# Editing a minibinder against a GntR family regulator

A helical surface that mixes acidic side chains with arginines and exposed nonpolar groups poses a chemical problem: a binder must cover the nonpolar patches without stranding the charges beside them. Here that surface belonged to a GntR family transcriptional regulator from Alphaproteobacteria, and its partner was a 93-residue minibinder. All structures and binding effects described here were computed, not measured.

Target sequence: MVPLRQTRFNDLSLGITIDRPRSLVATVVERLRQAIIDAELALGSELSEAGLASMLGVSRTPIREALTILQQQGMVNIIPQRGTYVFFPTEQDIIDLCEYRIVLESRALSFAMARHRDETTTQLELALDMMDRARADGDPVAYSRADTVFHEAFIRNCRNRYLQEGFEQVAGQIATLRTHLSVPIAGAQDRSYIHHTEIVEAFRKGDILAIDAVLTDHILSTRKSYIEAMQEGLIKPPAVAARPPAGLGRFSS

Starting binder: SDEEEDRLVERFVEAFRATPEIDPDQANLDDFMADELRSLFRVLRRGARRKGQPFDLDDEDVYRKLKSFFRPYFKSDEAFDRFYDEFKRRLRR

Co-folded model of the target and the binder:
């Protein structure tokens, strides 16, 4: 049984800390994970161990170890004798992932309402306020971070460790696609904001059927935007030799 | 108002930095965290207005919500409570 990992929102996200017991490898993992999520590292791009070691001021050993962990999280693909690449989704991967989100998030939201309604409401309202500020500031990456905080509030407060662990298997990929595929689609974040507002209102009212309907519609609208970004070439696929054979790696087995 | 939220953030950060039972590196609230903290106070003040009540750090609901977000940075409940008392003291000025 593995406990839910600490999230940037509750326990870890106050910038870089050296006083918390954290190995060098764990620090590198978190930095690279965040760089992928925030689109500092492009989907499908090759990662140079030497380049990353130089950038982060460490030897190549902790970089290599961190990339192994990131592969286990589905964030990179290490291809023997070829290189290491940020993951790149297929359209089918996007469809499958959004279906999985609907199943997990719909149940998590229902459990959060039953078990931690007041705290969940506050966390959803906080995320919604952060989204509104990101829109006013013209900062779509900050919007995506707040969007992740919004959806993870359901997971955090559902009080079901197996649901949380299942979501964690794909949490990095979900957050990454949210940034990389929603930012280039005009109006996608504005439509998303409307859905988030409706979810909060339905959550305050305790209207489980309305929440389920709005959340499902929101995720399907998100899927449509992601597929649009892929089909319009707004995200450039890697060279064929660099592309993982079956999409998001650990989901293809 | 924005000015009131800025004052709340300022006093919170001052109290956080002044509390000896916090991990010193965990007490480093950068500009990135200040925006989140400002948003949280805006939400809490909005919640008080919906209830027809003034925003009040002695309100048990406000205390619980702030504790929920920040308790992990303190060694104990008692350390958080000392921080919270210091925050209240600084805000009254």
């Amino acid at each position: 049984m593995v406990p839910l990992r600490q999230t940037r929102f509750n326990d870890l996200s106050l910038g870089i800390t050296i006083d918390r017991p954290r190995s060098l490898v764990a620090t590198v993992v978190e930095r690279l994970r965040q760089a992928i999520i925030d689109a500092e590292l492009a989907l499908g791009s090759e990662l140079s161990e030497a380049g990353l070691a130089s950038m982060l001021g460490v030897s190549r050993t902790p970089i290599r170890e961190a990339l192994t962990i990131l592969q286990q999280q589905g964030m990179v693909n290490i291809i023997p004798q070829r290189g290491t690449y940020v993951f790149f989704p297929t359209e089918q991967d996007i469809i499958d992932l959004c279906e999985y989100r609907i199943v997990l998030e719909s149940r998590a939201l229902s459990f959060a309402m039953a078990r931690h309604r007041d705290e969940t409401t506050t966390q959803l309202e906080l995320a919604l306020d952060m989204m509104d500020r990101a829109r006013a500031d013209g900062d779509p990456v900050a919007y995506s971070r707040a969007d992740t905080v919004f959806h993870e509030a359901f997971i955090r407060n559902c009080r079901n460790r197996y649901l949380q662990e299942g979501f964690e298997q794909v949490a990095g990929q979900i957050a990454t696609l949210r940034t990389h595929l929603s930012v280039p689609i005009a109006g996608a974040q504005d439509r998303s904001y409307i859905h988030h507002t409706e979810i909060v209102e339905a959550f305050r009212k305790g209207d489980i059927l309305a929440i389920d309907a709005v959340l499902t519609d929101h995720i399907l609208s998100t899927r449509k935007s992601y597929i649009e970004a892929m089909q319009e070439g707004l995200i450039k696929p890697p060279a064929v030799a660099a592309r993982p054979p079956a999409g998001l790696g650990r989901f293809s087995s | 108002s924005d000015e009131e939220e800025d004052r709340l953030v300022e006093r919170f950060v001052e109290a956080f930095r002044a509390t000896p039972e916090i991990d010193p590196d965990q007490a480093n609230l950068d500009d990135f965290m200040a925006d989140e903290l400002r948003s949280l106070f805006r939400v809490l003040r909005r919640g008080a207005r919906r209830k027809g009540q003034p925003f009040d750090l002695d309100d048990e609901d406000v205390y619980r919500k702030l504790k929920s977000f920040f308790r992990p940075y303190f060694k104990s409940d008692e350390a958080f409570d000392r921080f919270y008392d210091e925050f209240k003291r600084r805000l009254r000025r």

## Round 1: tryptophan in place of Asp25, isoleucine in place of Val43

The binder's loop residue Asp25 had no steady target contact, while Val43 on helix 2 lay against target Glu125. Swapping in this pair was predicted to leave a much weaker binder. No reliable pose emerged to show which edit was responsible.

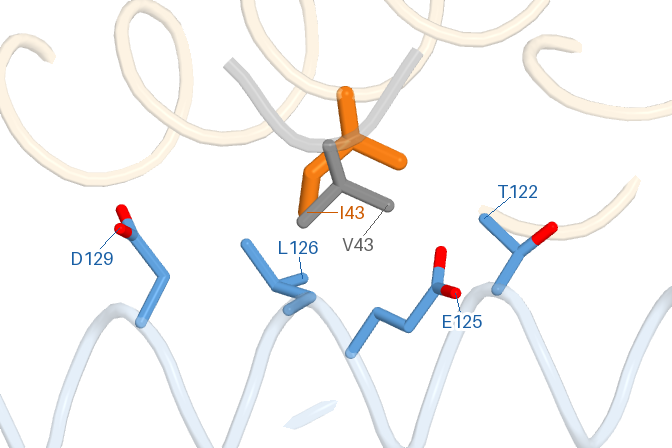
Isoleucine (orange) in place of Val43 (gray), with target Thr122, Glu125, Leu126 and Asp129 (blue). Dashes in these pictures mark polar contacts in a single prediction; the description keeps to bonds found in a majority of the models.

## Round 2: tryptophan in place of Arg38, lysine in place of Ser39

On binder helix 2, Arg38 sat near the like-charged target Arg133, and Ser39 hydrogen-bonded to target Asp129. On evaluation, predicted binding was far weaker than for the best design so far. The variant's placement was uncertain; losing serine's hydrogen bond may have outweighed any relief of repulsion.

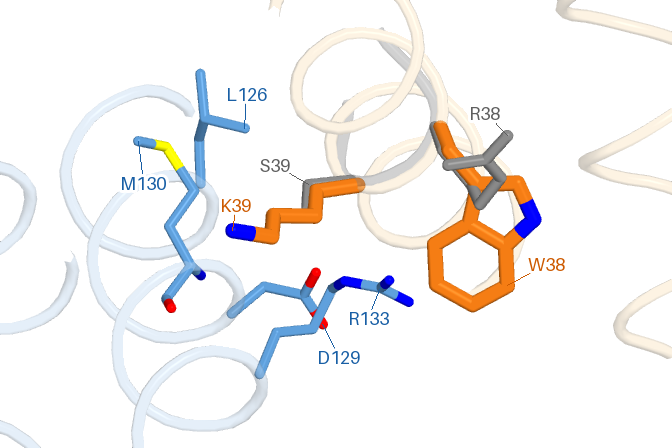
Trp38 and Lys39 overlaid on the earlier pose, with target Leu126, Asp129, Met130 and Arg133.

## Round 3: histidine in place of Asp25, isoleucine in place of Leu40

Binder Asp25 lacked a steady partner, and Leu40 on helix 2 only grazed target Thr122 and Leu126. The variant was expected to bind much less strongly. It had no dependable pose, and those sparse contacts did not explain the loss.

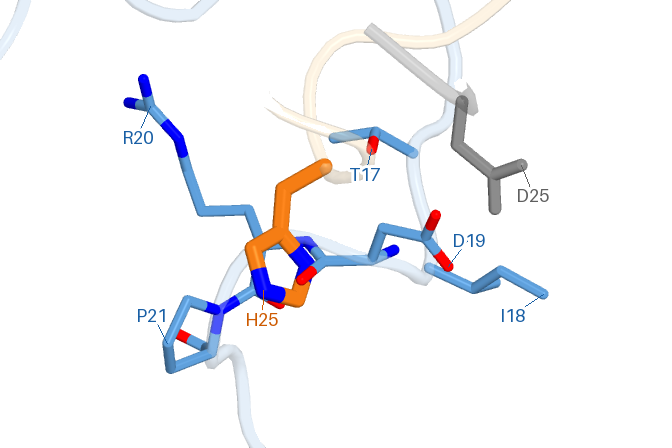
His25 overlaid on the earlier pose, with target Thr17 through Pro21.

## Round 4: tyrosine in place of Leu40, asparagine in place of Lys65

Binder Leu40 brushed target Thr122 and Leu126, while Lys65 on helix 3 hydrogen-bonded to that threonine. Versus the best design so far, the variant was modelled as much the weaker binder. Its position was unresolved, but tyrosine may have crowded the interface, or asparagine lacked lysine's reach.

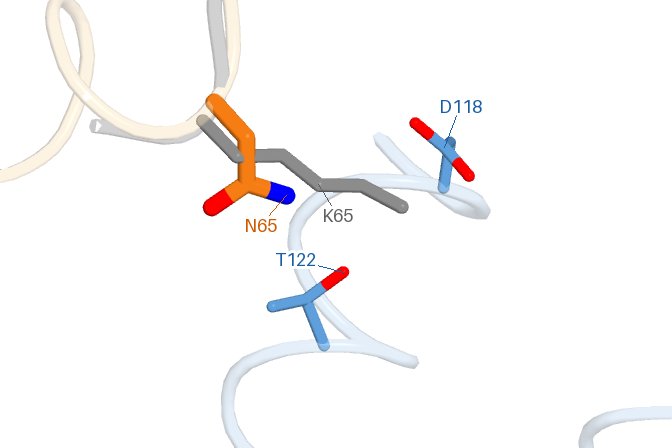
Asn65 overlaid on the earlier pose, with target Asp118 and Thr122.

## Round 5: glutamine in place of Arg42, lysine in place of Arg50

Binder Arg42 and Arg50, on helix 2, formed salt bridges with target Asp129 and Glu125, respectively. The edits amounted to a large predicted loss for binding. No clear pose resulted, possibly because neutral glutamine could not preserve the first bridge.

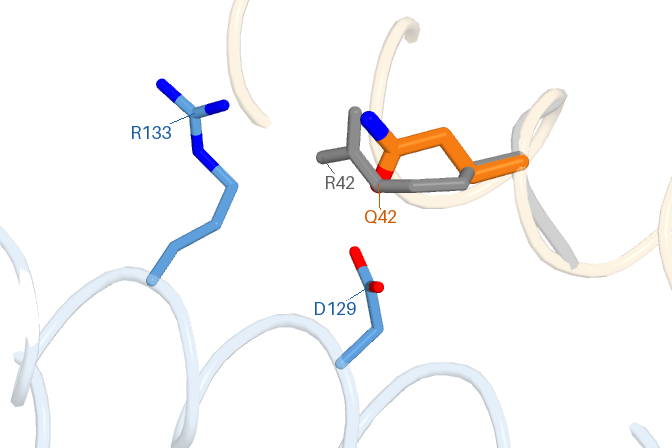
Gln42 overlaid on the earlier pose, with target Asp129 and Arg133.

## Round 6: arginine in place of Asp35, glutamate in place of Asp61

Binder Asp35 on helix 2 lightly touched target Arg133, and Asp61 on helix 3 lay near target Asp118. Introducing both edits was predicted to weaken binding greatly. The complex was poorly defined; arginine plausibly added one repulsion while glutamate preserved another.

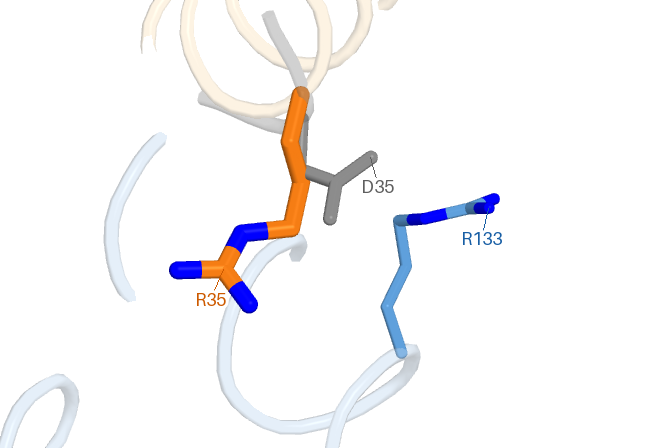
Arginine in place of Asp35, with target Arg133.

## Round 7: glutamine in place of Asp35, aspartate in place of Arg42

Binder Asp35 skimmed target Arg133, while Arg42 paired with target Asp129. Computed binding fell far below that of the best design so far. No trustworthy pose remained, and the charge reversal probably turned a salt bridge into a repulsion.

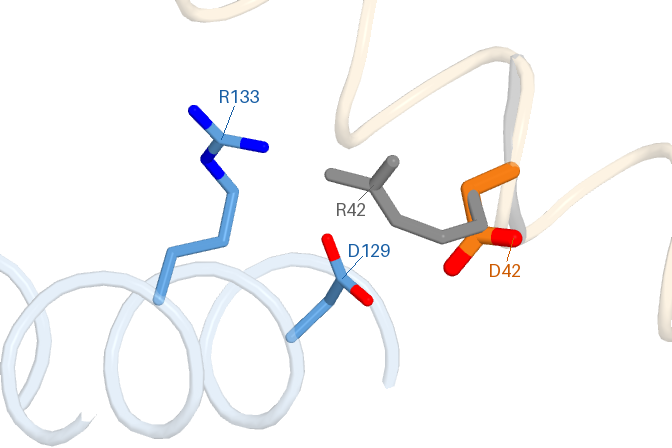
Asp42 overlaid on the earlier pose, with target Asp129 and Arg133.

## Round 8: aspartate in place of Met33, tyrosine in place of Arg50

On binder helix 2, Met33 rested against target Leu14, and Arg50 paired with target Glu125. This variant was predicted to bind far less strongly. It could not be placed reliably, perhaps because it put a charge against leucine and also gave up a salt bridge.

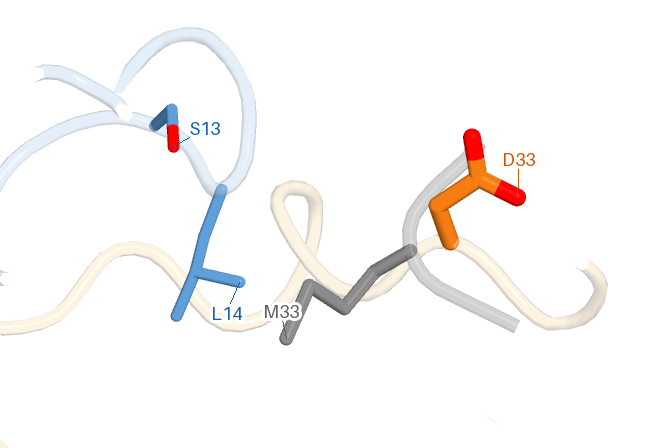
Asp33 overlaid on the earlier pose, with target Ser13 and Leu14.

## Round 9: valine in place of Leu29, glycine in place of Val43

The binder's loop residue Leu29 touched target Leu14, and Val43 met target Glu125. Against the best design so far, this was the weaker predicted binder by a wide margin. Its pose was uncertain; both edits removed nonpolar surface, and glycine may have loosened helix 2.

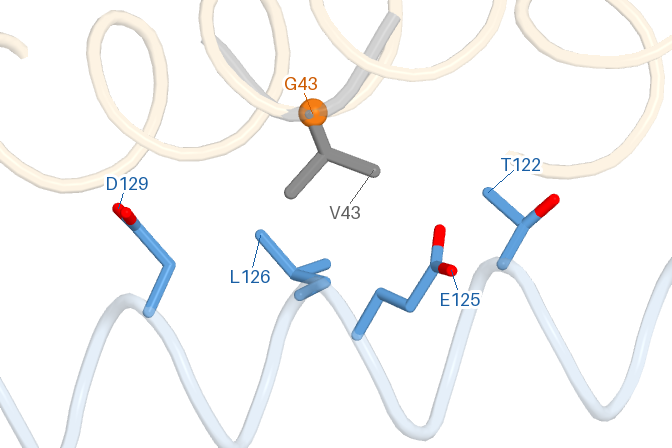
Gly43 overlaid on the earlier pose, with target Thr122, Glu125, Leu126 and Asp129.

## Round 10: threonine in place of Leu40, glutamine in place of Arg42

Binder Leu40 grazed target Thr122 and Leu126, and Arg42 bridged to target Asp129. The pair was a heavy loss for modelled binding, so the starting design remained the best design so far. No settled pose emerged. Suspicion again fell on the missing salt bridge, although Gln42 was never tested alone.

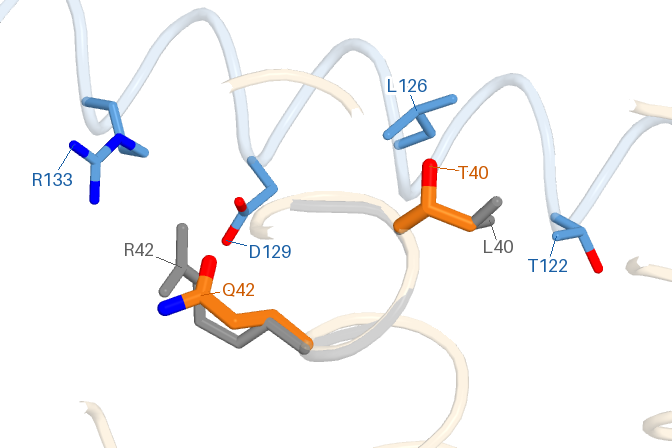
Thr40 and Gln42 overlaid on the earlier pose, with target Thr122, Leu126, Asp129 and Arg133.

## Round 11: glutamine in place of Glu36, glutamine in place of Ala79

Binder Glu36 on helix 2 lay against target Met130; Ala79 on helix 4 had no steady target contact. Swapping in both glutamines was predicted to give a stronger binder, and they were carried forward.

In a shifted pose, binder Gln36 touched target Ile16 and Met130, while Gln79 remained unengaged. Binder Phe32 gained target Met130 and Val149, and Met33 gained target Ile16, although Lys65 lost its packing against target Thr122. A neutral amide may suit this nonpolar patch better than a carboxylate, but neither edit was isolated.

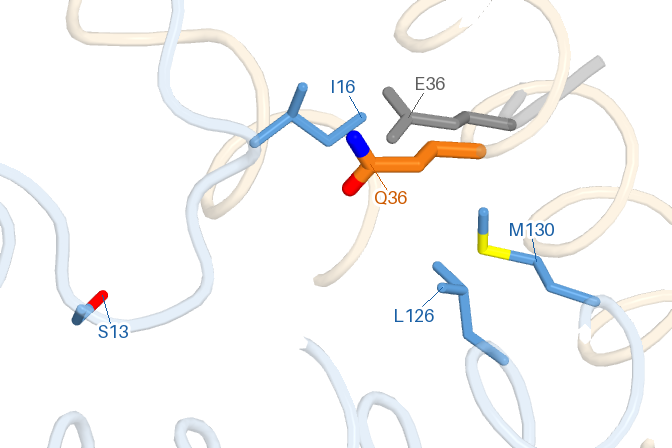
Glutamine in place of Glu36, with target Ser13, Ile16, Leu126 and Met130.

## Round 12: histidine in place of Asp35, leucine in place of Ser39

Binder Asp35 now formed a salt bridge with target Arg133, and Ser39 hydrogen-bonded to target Asp129 and Arg133. When evaluated, the variant had far weaker predicted binding than the best design so far. It lacked a credible pose, consistent with disruption of that polar network.

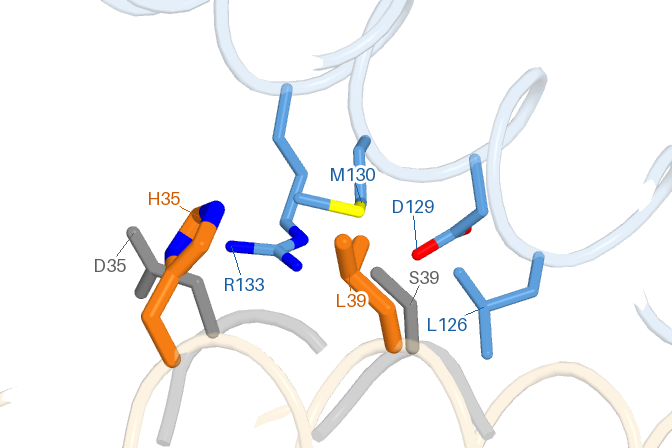
His35 and Leu39 overlaid on the earlier pose, with target Leu126, Asp129, Met130 and Arg133.

## Round 13: phenylalanine in place of Leu29, tyrosine in place of Phe69

Binder Leu29 just reached target Ile18, while Phe69 on helix 3 covered target Leu14, Thr122, Gln123 and Leu126. The variant was expected to bind more strongly, and both edits were kept.

Binder Tyr69 lay against target Gln123, Leu126 and Arg156, with a backbone hydrogen bond to the last; Phe29 had no steady contact. The pose moved, bringing binder Gln36, Lys65 and Ser68 against target Val149, Thr122 and Glu119, respectively. Binder Met33 and Tyr73 lost contacts around target Ile16. Tyrosine's hydroxyl may have favored this more polar seating, though Phe29 could also have contributed.

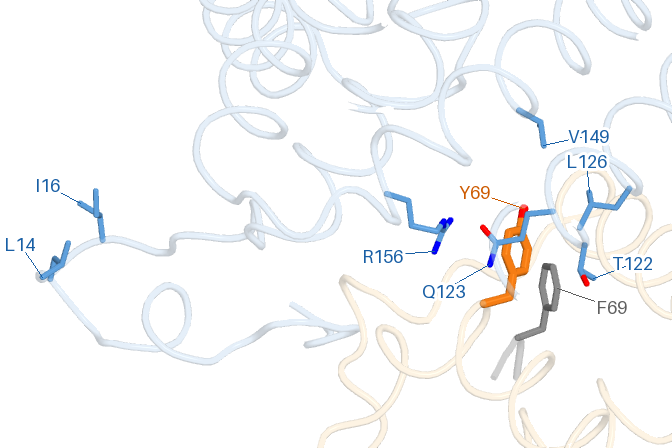
Tyrosine in place of Phe69, with target residues including Gln123, Leu126 and Arg156.

## Round 14: aspartate in place of Asn28, tyrosine in place of Arg42

The binder's loop residue Asn28 brushed target Glu30, and Arg42 still paired with target Asp129. Versus the best design so far, the variant was computed to be much the weaker binder. Its placement was unclear; the lost bridge or the new acid near a glutamate could have been responsible.

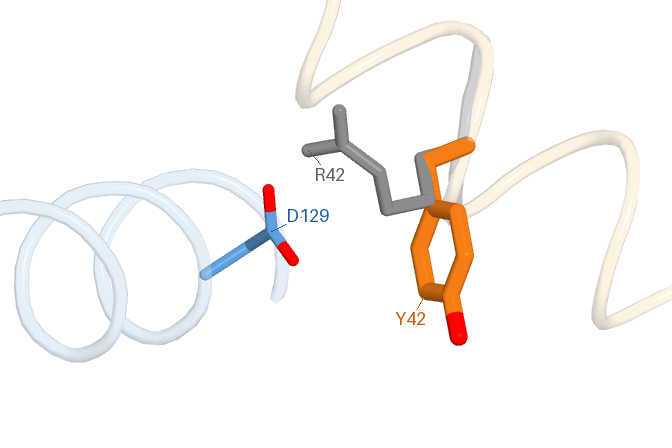
Tyr42 overlaid on the earlier pose, with target Asp129.

## Round 15: leucine in place of Tyr73, arginine in place of Lys75

In the binder, neither Tyr73 on helix 3 nor Lys75 in the following loop now touched the target steadily. The edits were a predicted gain for binding and were retained. The pose shifted, but neither new residue made a steady contact, leaving the gain unexplained.

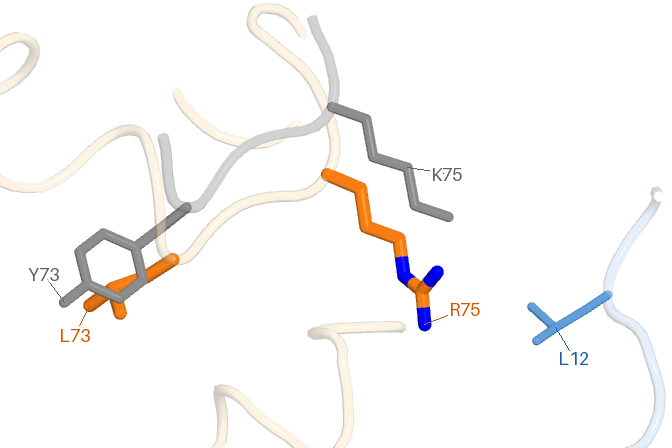
Leucine in place of Tyr73 and arginine in place of Lys75, with target Leu12.

## Round 16: glutamine in place of Phe32, histidine in place of Lys65

Binder Phe32 on helix 2 nestled against target Met130, Arg145 and Val149. Binder Lys65 touched target Thr122 and formed a salt bridge with target Asp118. These replacements were predicted to leave a far weaker binder. No firm pose emerged, plausibly because aromatic packing and a charge pair were surrendered together.

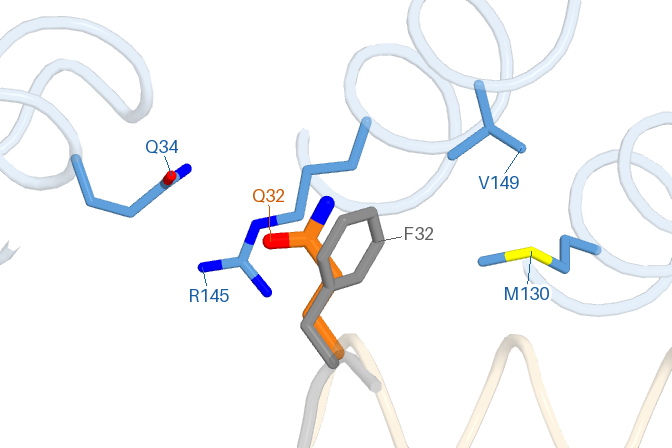
Gln32 overlaid on the earlier pose, with target Gln34, Met130, Arg145 and Val149.

## Round 17: asparagine in place of Asp35, histidine in place of Lys65

Binder Asp35 now only grazed target Met130, while Lys65 engaged target Asp118 and Thr122. Evaluation put predicted binding far below that of the best design so far. The pose was again unresolved. Shorter, mostly neutral histidine probably could not maintain the salt bridge, although Asn35 may also have mattered.

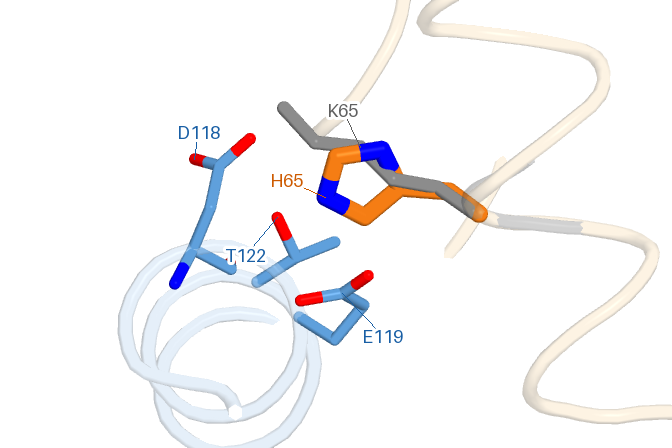
His65 overlaid on the earlier pose, with target Asp118, Glu119 and Thr122.

## The final design and what the target wants

The best design overall came from round 15 and carried Phe29, Gln36, Tyr69, Leu73, Arg75 and Gln79. Its interface was confidently modelled, and its predicted binding far exceeded that of the start.

Final binder: SDEEEDRLVERFVEAFRATPEIDPDQANFDDFMADQLRSLFRVLRRGARRKGQPFDLDDEDVYRKLKSYFRPLFRSDEQFDRFYDEFKRRLRR

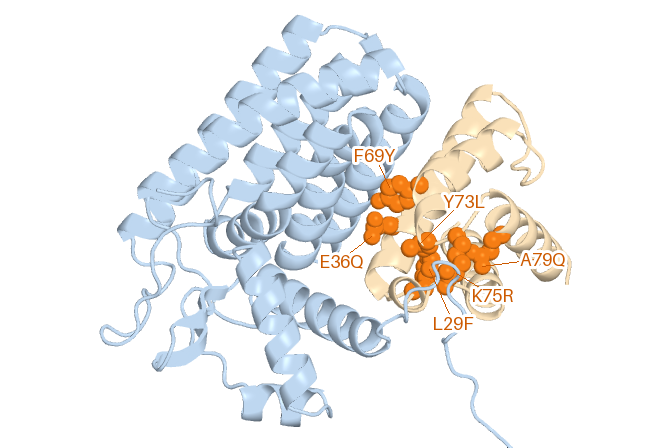
The final complex, with the target pale blue, the binder pale orange and the changed side chains as orange spheres.

Binder helices 2 and 3 carried the interface. The predictions favored aromatic Phe32 and neutral Gln36 over target Met130 and Val149, with aliphatic Leu40 and Val43 against target Leu126. Binder Tyr69 spanned that leucine and target Gln123 and Arg156.

They also favored partners for the target's acids: small, hydrogen-bonding Ser39 and positive Arg42 at target Asp129, and positive Arg64 and Lys65 at target Asp118. Binder Arg64 also paired with target Glu119, and Ser68 hydrogen-bonded to target Gln123.

The predictions argued against bulk at binder position 39, removing positive charge at 42 or 65, replacing Asp35 or Leu40, and making nonpolar contacts smaller or polar. Because edits always came in pairs, each of these preferences remains an inference.